# Fitting an antibody to acyl carrier protein

An asparagine sits in a loop just past an acidic helix of acyl carrier protein, the target here, and both chains of the starting antibody Fv reach it. The structures and binding effects described below are inferred by computation, not observed.

Target: MSENEIIERLEKIVRPYVQREDGLNDFKEETDFLKDLEINSANLVDVILDVEDEFNIEIDNTSMEGMLTVGDAKEIIQRKMGTH

Starting design: VH: QVQLVESGGGVVRPGRSLRLSCAASGFTFSRGGMNWVRQAPGKGLEWVAYIGRRPSRKYYRDSVKGRFTISRDDSKNTLYLQMNSLRTEDTAVYYCARLRGGGFLRDDPDYGVPVWGLGTTVTVSS VL: DIVMTQSPLSLSVTPGEPASISCRSSQSLVNNDGKDRLDWYLQKPGHSPQLLIYLASNRFSGVPDRFSGSGSGTEYTLKISRVEAEDVGVYYCMQRYNYIYTFGQGTKLEIK

Predicted complex (target, then binder):
Amino acid sequence: MSENEIIERLEKIVRPYVQREDGLNDFKEETDFLKDLEINSANLVDVILDVEDEFNIEIDNTSMEGMLTVGDAKEIIQRKMGTH
Amino acid sequence: QVQLVESGGGVVRPGRSLRLSCAASGFTFSRGGMNWVRQAPGKGLEWVAYIGRRPSRKYYRDSVKGRFTISRDDSKNTLYLQMNSLRTEDTAVYYCARLRGGGFLRDDPDYGVPVWGLGTTVTVSS
Amino acid sequence: DIVMTQSPLSLSVTPGEPASISCRSSQSLVNNDGKDRLDWYLQKPGHSPQLLIYLASNRFSGVPDRFSGSGSGTEYTLKISRVEAEDVGVYYCMQRYNYIYTFGQGTKLEIK
């Protein structure tokens, strides 16, 4: 799965939780979930669960703690996805 | 505390329909995908269907595609299996299950704990 | 579908002795993260299945440390270091490499 496909799916996943919609105008690797999109920290749990379900992966607590930007999420997804 | 309870099983003739329900309690049902798994008398476990957190993600074993429909209602904490055109080879105990363990919340009983129901029996015979 | 083949299909073990169950998949279950999407379940007589081992080698919470899982790629092993009476039942491996899950045939463990 290409990086562009991962980012496209991430945008769809986070969109229901975004409080600052103009942060989606330039959705890119540097986009910060809390600062740029103002996703409620309680709803970040649901974002993580949606990512796990969308990509068939398991995100551990260490990976979650380092997932601050779209780029961080992309790298975690790439690392944890299957090879087939 | 954490519990899945199936219902809707019974004895039916081939070609008929049944709808199974699975009531969840003691955990956050909406936070994971759900499965149906069956076990024919004296046989092993056989996965039947999966539905994700977003219901558009549904998968079925080939032998039930087009006949069975998995669905969920998160407001009622309930998983369903609509079984149409039943065949004798569908005779089994049907379990609902959350098969995926772990990840972010793996140690939290409210979120990521894998759990199986008690099963409901479906018998398809003439 | 990914075919899962268990051996042996039946085991009879003296209490306190070890047991070993093998599981082989028709294709690799390893993702880019090097983790194997292979779980082990126990179904005790008259009960629903319960998780023992996830991702090939991780014991699930509350599972005794006499249970261990190993293997990678296409070959996996569940070991019980000292079998106890409560370990009786049917053991299944299950792959979750994709959303089309499959189980092995099961291995029935009995006490001599």
């Amino acid at each position: 799965m290409s990086e562009n496909e991962i980012i496209e799916r991430l945008e769809k996943i986070v969109r229901p939780y975004v409080q600052r919609e103009d942060g989606l105008n330039d959705f890119k690797e540097e986009t910060d979930f809390l600062k740029d999109l103002e996703i409620n920290s309680a709803n970040l749990v649901d974002v993580i669960l949606d990512v796990e379900d969308e990509f068939n992966i398991e995100i551990d607590n260490t990976s979650m703690e380092g997932m601050l930007t779209v780029g961080d999420a992309k790298e975690i997804i790439q690392r944890k996805m299957g090879t087939h | 505390q954490v519990q899945l309870v199936e219902s809707g099983g019974g004895v039916v003739r081939p070609g008929r329909s049944l709808r199974l329900s699975c009531a969840a309690s003691g955990f956050t049902f909406s936070r994971g995908g759900m499965n149906w798994v069956r076990q024919a008398p004296g046989k092993g476990l056989e996965w039947v269907a999966y539905i994700g957190r977003r219901p558009s993600r549904k998968y079925y074993r080939d032998s039930v595609k087009g006949r069975f429909t998995i669905s969920r209602d998160d407001s009622k904490n309930t998983l369903y299996l609509q079984m149409n055109s039943l065949r004798t080879e569908d005779t089994a105990v049907y379990y609902c299950a959350r098969l995926r363990g772990g990840g972010f919340l793996r140690d939290d009983p409210d979120y990521g704990v894998p759990v199986w129901g008690l099963g409901t029996t479906v018998t398809v015979s003439s | 579908d990914i075919v899962m083949t268990q051996s042996p299909l039946s085991l009879s073990v003296t209490p306190g002795e070890p047991a070993s169950i093998s599981c082989r998949s028709s294709q690799s279950l390893v993702n880019n993260d090097g983790k194997d999407r292979l779980d082990w379940y126990l179904q005790k007589p008259g009960h629903s299945p319960q998780l023992l081992i996830y991702l090939a080698s991780n014991r699930f919470s509350g599972v005794p440390d006499r249970f261990s899982g190993s293997g990678s790629g296409t070959e996996y092993t569940l070991k019980i270091s000292r079998v106890e009476a409560e370990d009786v039942g049917v053991y299944y491996c299950m792959q979750r490499y994709n959303y089309i899950y499959t189980f092995g045939q099961g291995t029935k463990l009995e006490i001599k």

Antibody residues are marked VH or VL and numbered sequentially along each chain; unmarked residues belong to the target. Each variant is built on and compared with the working design, the best so far.

## 1. VH 53 and VL 97

What happens with lysine in place of VH Arg53 and arginine in place of VL Tyr97? VH Arg53, in CDR-H2, pairs with Asp50 and contacts Leu49 and Asp53. The CDR-L3 tyrosine hydrogen-bonds to Asn56 and Thr83 and rests against His84.

The variant ranks far lower, with no reliable binding arrangement predicted. Losing arginine's broad charged group or the aromatic ring could be responsible.

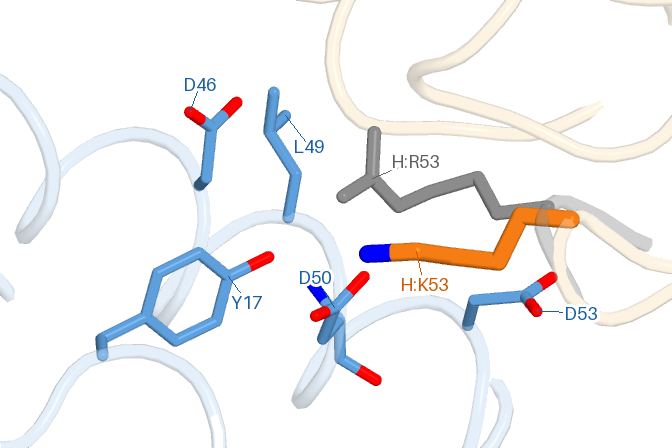
Lysine (orange) in place of VH Arg53 (gray), overlaid on the earlier pose, with target residues Leu49, Asp50 and Asp53 (blue). Dashes in these pictures mark polar contacts in a single prediction; a bond that most other predictions lack is treated as absent in the text.

## 2. VL 99

What does histidine do in place of VL Tyr99? This CDR-L3 tyrosine lies against Asn56 and hydrogen-bonds to the backbone of Asp53 and Asn56.

The ranking is about level, so tyrosine stays. Histidine still touches Asn56 but loses both bonds, while VH Arg100 gains a salt bridge to Glu52. Gains and losses may cancel.

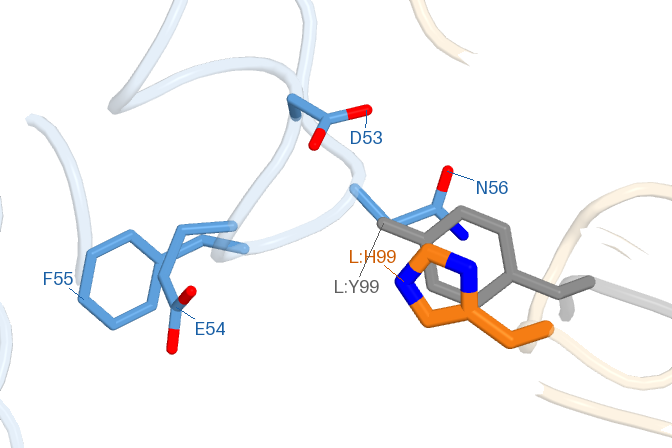
Histidine in place of VL Tyr99, with Asp53 and Asn56.

## 3. VL 96 and VL 99

How about leucine in place of VL Arg96 and alanine in place of VL Tyr99? The arginine forms a salt bridge with Glu58, and the tyrosine covers Asn56.

This pair is far inferior by the score, and its placement is uncertain. Removing a charge pair and a ring together probably leaves CDR-L3 too little to hold the target's loop.

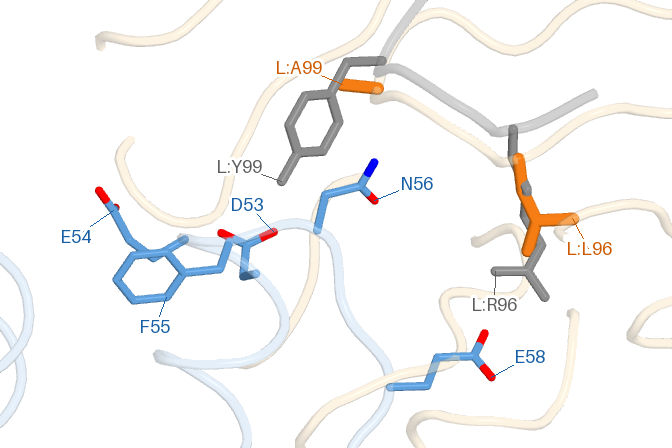
Leucine and alanine in place of VL Arg96 and VL Tyr99, overlaid on the earlier pose near Asn56 and Glu58.

## 4. VL 97

What comes of leucine in place of VL Tyr97? The tyrosine's backbone bonds to Asn56, while its side chain reaches Thr83 and His84.

The substitution is expected to hurt, and no dependable pose emerges. Leucine lacks both the flat ring and the hydroxyl, which suggests that hydrophobic bulk alone is insufficient here.

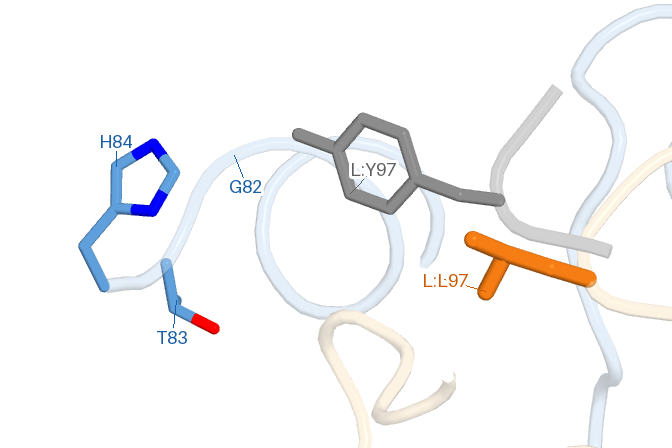
Leucine in place of VL Tyr97, with Gly82, Thr83 and His84.

## 5. VH 107 and VL 99

What if tryptophan in place of VH Asp107 accompanies histidine in place of VL Tyr99? The CDR-H3 aspartate has no consistent target contact; the tyrosine bonds to Asp53 and Asn56.

Little changes in the ranking, and neither is kept. Histidine again rests on Asn56. Tryptophan finds no steady partner, so its large surface apparently goes unused.

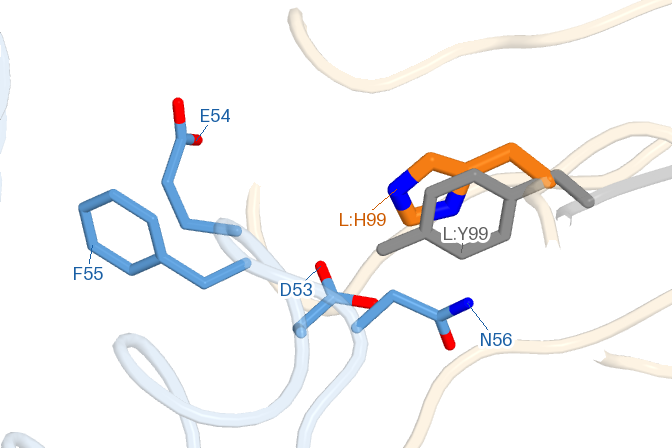
Histidine in place of VL Tyr99, with Asp53 through Asn56.

## 6. VL 32 and VL 97

How do leucine in place of VL Asn32 and serine in place of VL Tyr97 fare? The CDR-L1 asparagine sits against Met81, bonding backbone to backbone, and the tyrosine meets Thr83 and His84.

They rank lower, without a trustworthy pose. Both alter contacts with the target's tail, which may loosen, but their effects cannot be separated.

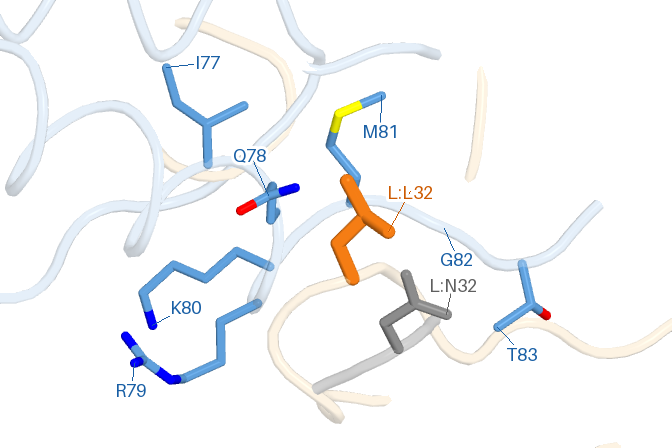
Leucine in place of VL Asn32, overlaid on the earlier pose near Arg79, Lys80 and Met81.

## 7. VH 54 and VL 32

What follows from histidine in place of VH Arg54 and arginine in place of VL Asn32? The original residues pair with Asp50 and touch Met81, respectively.

The variant ranks far lower and cannot be placed with confidence. Mostly neutral histidine may forfeit the salt bridge, and the new arginine may be repelled by Arg79 and Lys80.

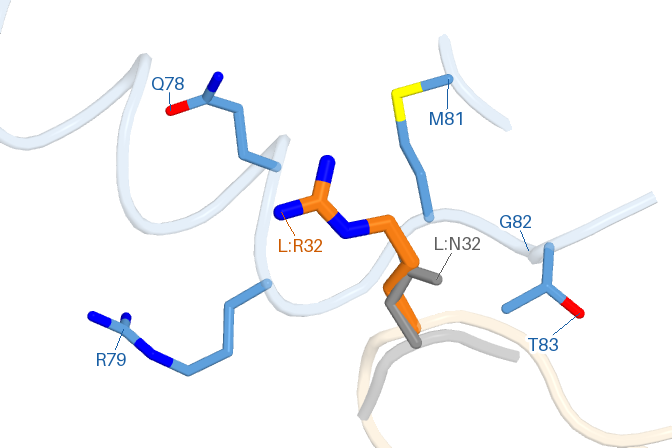
Arginine in place of VL Asn32, overlaid on the earlier pose near Gln78, Arg79 and Met81.

## 8. VH 100 and VL 96

What about asparagine in place of VH Arg100 and aspartate in place of VL Arg96? The first arginine, in CDR-H3, hydrogen-bonds to Asn56; the second pairs with Glu58.

Together they are expected to hurt greatly. No reliable contacts can be read, but removing two positive charges and setting an acid near Glu58 probably suits this acidic surface poorly.

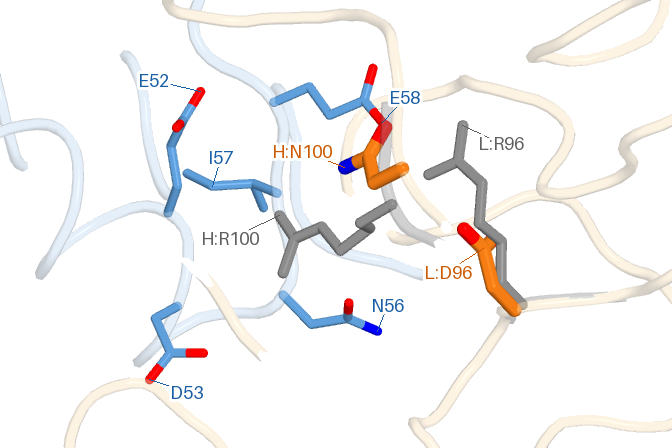
Asparagine and aspartate in place of VH Arg100 and VL Arg96, overlaid on the earlier pose near Asn56 and Glu58.

## 9. VL 33

What does tryptophan do in place of VL Asp33? This CDR-L1 aspartate leans on Lys80 and shares a backbone hydrogen bond with Arg79.

Tryptophan is inferior by the score, so the starting sequence remains the working design. The pose is unresolved; a bulky, uncharged ring may be a poor partner for these basic residues.

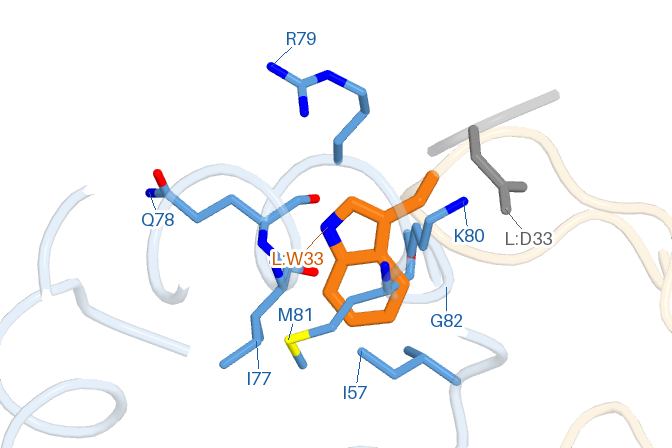
Tryptophan in place of VL Asp33, overlaid on the earlier pose near Arg79 and Lys80.

## 10. VL 33 and VL 37

How do glutamate in place of VL Asp33 and lysine in place of VL Arg37 fare? The aspartate contacts Arg79 and Lys80, while the arginine, also in CDR-L1, only grazes Lys80.

The variant ranks higher and becomes the working design. Glutamate keeps the backbone bond and forms salt bridges with Arg79 and Lys80, and lysine bonds to the backbone of Asn56. CDR-L1 may sit better as a whole, though neither substitution can be credited alone.

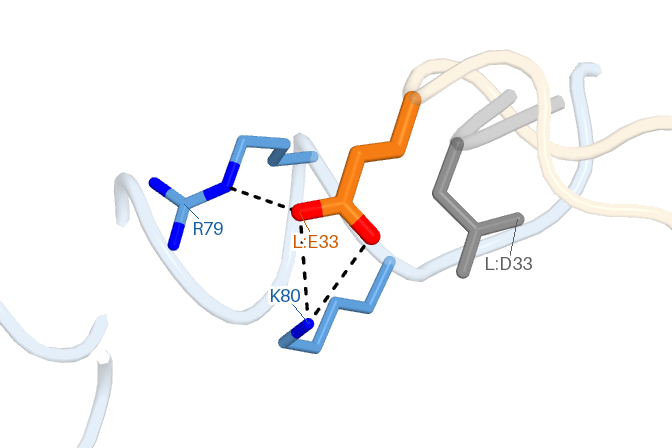
Glutamate in place of VL Asp33, with Arg79 and Lys80.

## 11. VH 31 and VL 31

What happens with methionine in place of VH Arg31 and tyrosine in place of VL Asn31? The CDR-H1 arginine pairs with Asp46 and touches Leu49. The asparagine nestles against Lys80 and bonds to its backbone.

This variant ranks far lower, with no convincing pose. Methionine cannot form the salt bridge, and tyrosine may crowd the end of the target's last helix.

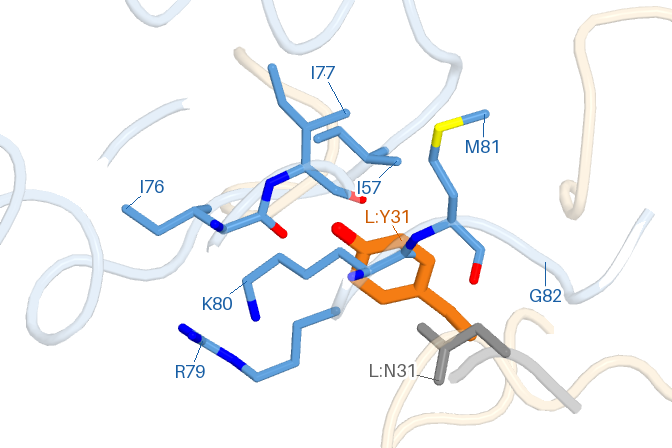
Tyrosine in place of VL Asn31, overlaid on the earlier pose near Lys80 and Met81.

## 12. VL 31 and VL 96

What comes of aspartate in place of VL Asn31 and lysine in place of VL Arg96? The asparagine bonds to the Lys80 backbone; the arginine contacts Asn56 and pairs with Glu58.

By the score, the pair is far inferior, and its contacts are uncertain. Aspartate lacks asparagine's hydrogen-bond donor and lysine lacks arginine's forked tip, so similar size or charge may not be enough.

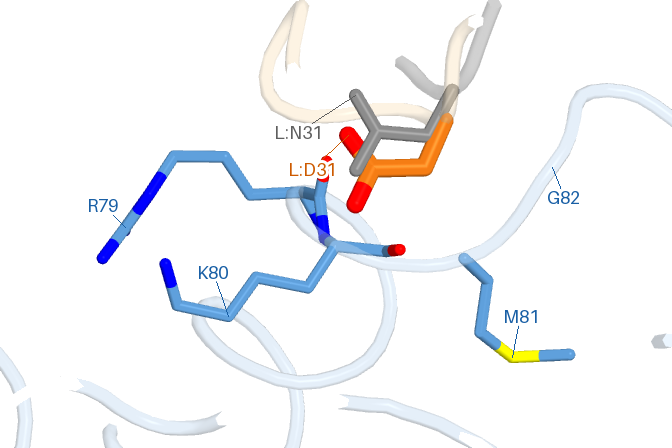
Aspartate in place of VL Asn31, overlaid on the earlier pose near Arg79 through Gly82.

## 13. VH 57

What does leucine do in place of VH Arg57? This CDR-H2 arginine lies against Glu54 and forms a salt bridge with it.

Leucine is expected to help and is carried forward. It settles against Asp53, while VH Arg54 switches from Asp50 to Glu54. The arginine-rich loop may have had a charge to spare, since a neighbour takes over the pairing.

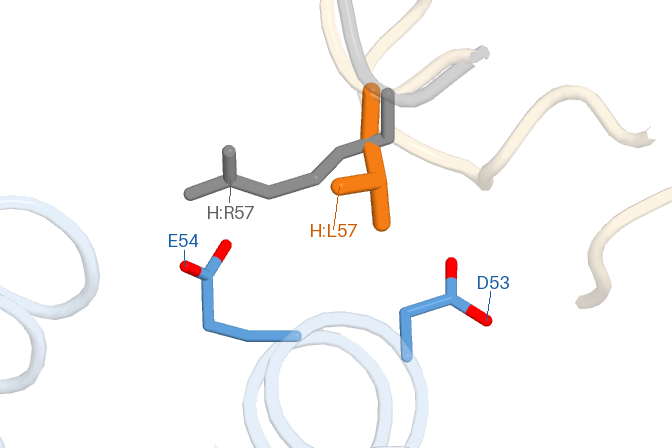
Leucine in place of VH Arg57, with Asp53 and Glu54.

## 14. VL 99 and VL 101

How about histidine in place of VL Tyr99 and arginine in place of VL Tyr101? The first tyrosine bonds to the Asp53 backbone and touches Asn56; the second hydrogen-bonds to Asn56.

The pair is superior by the score and joins the working design. Both new residues preserve those contacts, and VH Tyr111 now meets Val45 and Leu49 as VH Leu105 leaves Leu49. Histidine made little difference earlier, so arginine's charge near the acidic helix may matter, but it is not tested alone.

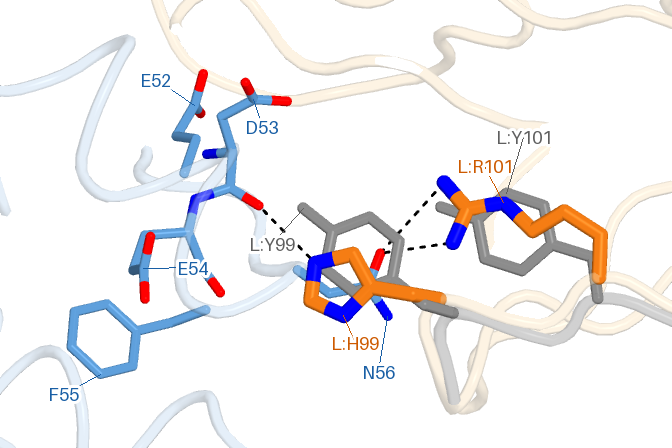
Histidine and arginine in place of VL Tyr99 and VL Tyr101, with Glu52, Asp53 and Asn56.

## 15. VH 111 and VL 33

What follows from leucine in place of VH Tyr111 and aspartate in place of VL Glu33? The CDR-H3 tyrosine covers Val45 and Leu49, and the glutamate pairs with Arg79 and Lys80.

The result is roughly a tie, leaving the working design unchanged. Leucine only brushes its neighbours, but aspartate keeps both salt bridges and VH Arg31 pairs again with Asp46. At VL 33, charge seems to matter more than length.

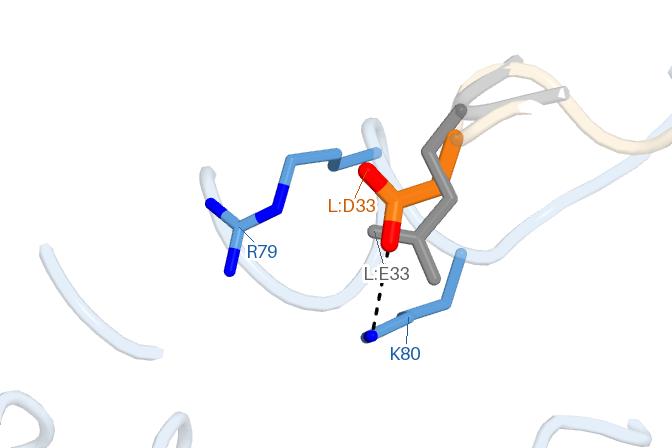
Aspartate in place of VL Glu33, with Arg79 and Lys80.

## 16. VH 100 and VL 37

What if glutamine in place of VH Arg100 accompanies arginine in place of VL Lys37? VH Arg100 now pairs with Glu52, while the lysine pairs with Glu58 and bonds to the Asn56 backbone.

The variant ranks lower. The new arginine retains both of lysine's polar contacts, whereas glutamine has no lasting partner. The lost Glu52 salt bridge is a plausible cause, though not an isolated one.

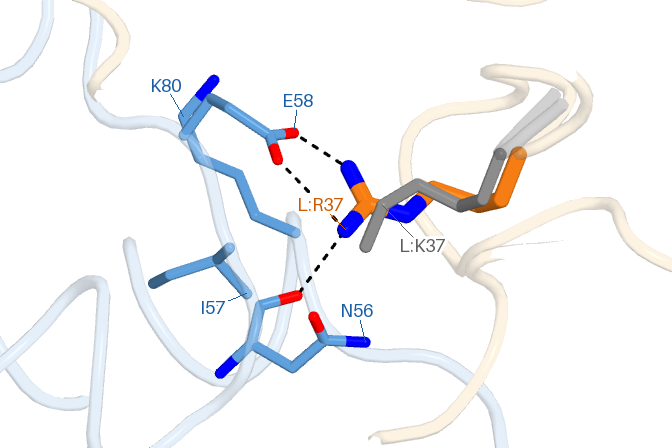
Arginine in place of VL Lys37, with Asn56 and Glu58.

## 17. VH 103

What does arginine do in place of VH Gly103? This CDR-H3 glycine lightly touches Glu52, Glu58 and Ile59.

It is expected to hurt. Arginine merely skims Leu49 and Met64, while neighbouring VH Phe104 loses its Val45 contact and its backbone bonds to Glu52 and Ile59. Glycine probably gives the loop the room or flexibility to seat that ring.

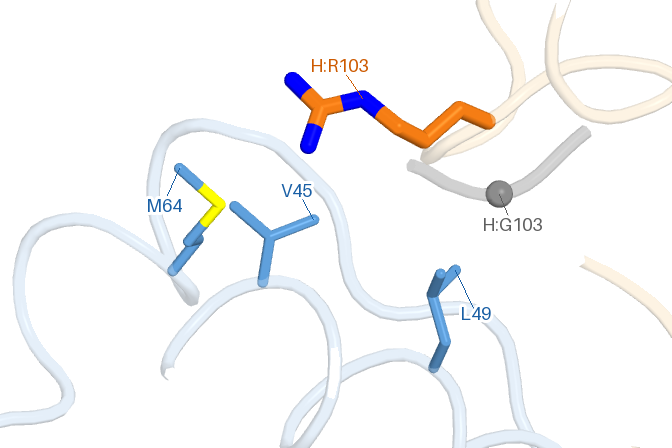
Arginine in place of VH Gly103, with the earlier binder overlaid on the new pose near Val45, Leu49 and Met64.

## What does this target want from a binder?

The best design overall is variant 14, which ranks far higher than the start, with moderate confidence in its predicted interface. Its substitutions give it VH Leu57, VL Glu33, VL Lys37, VL His99 and VL Arg101.

Final design: VH: QVQLVESGGGVVRPGRSLRLSCAASGFTFSRGGMNWVRQAPGKGLEWVAYIGRRPSLKYYRDSVKGRFTISRDDSKNTLYLQMNSLRTEDTAVYYCARLRGGGFLRDDPDYGVPVWGLGTTVTVSS VL: DIVMTQSPLSLSVTPGEPASISCRSSQSLVNNEGKDKLDWYLQKPGHSPQLLIYLASNRFSGVPDRFSGSGSGTEYTLKISRVEAEDVGVYYCMQRYNHIRTFGQGTKLEIK

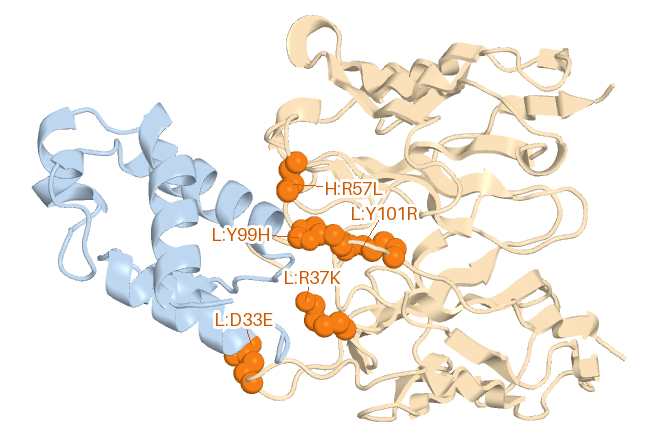
The final complex, with the target pale blue, the binder pale orange and side chains that differ from the start as orange spheres.

The predictions favor charge matched patch by patch. VH Arg53, VH Arg54 and VH Arg100 face the acidic helix, VL Lys37 and VL Arg96 meet Glu58, and either acid at VL 33 suits Arg79 and Lys80. At VH 57, however, leucine is preferred to another arginine.

They also favor polar partners around Asn56, asparagines at VL 31 and VL 32, and tyrosine at VL 97 beside the target's tail. VH Phe104, never itself varied, covers Val45, Ile48 and Met64, with glycine preferred beside it.

The modelled results argue against bulk at VH 103 or VL 33 and against losing VL Tyr97. They also discourage replacing the arginines at VH 31, VH 53, VH 54, VH 100 and VL 96, or those two VL asparagines, although that evidence comes only from paired substitutions.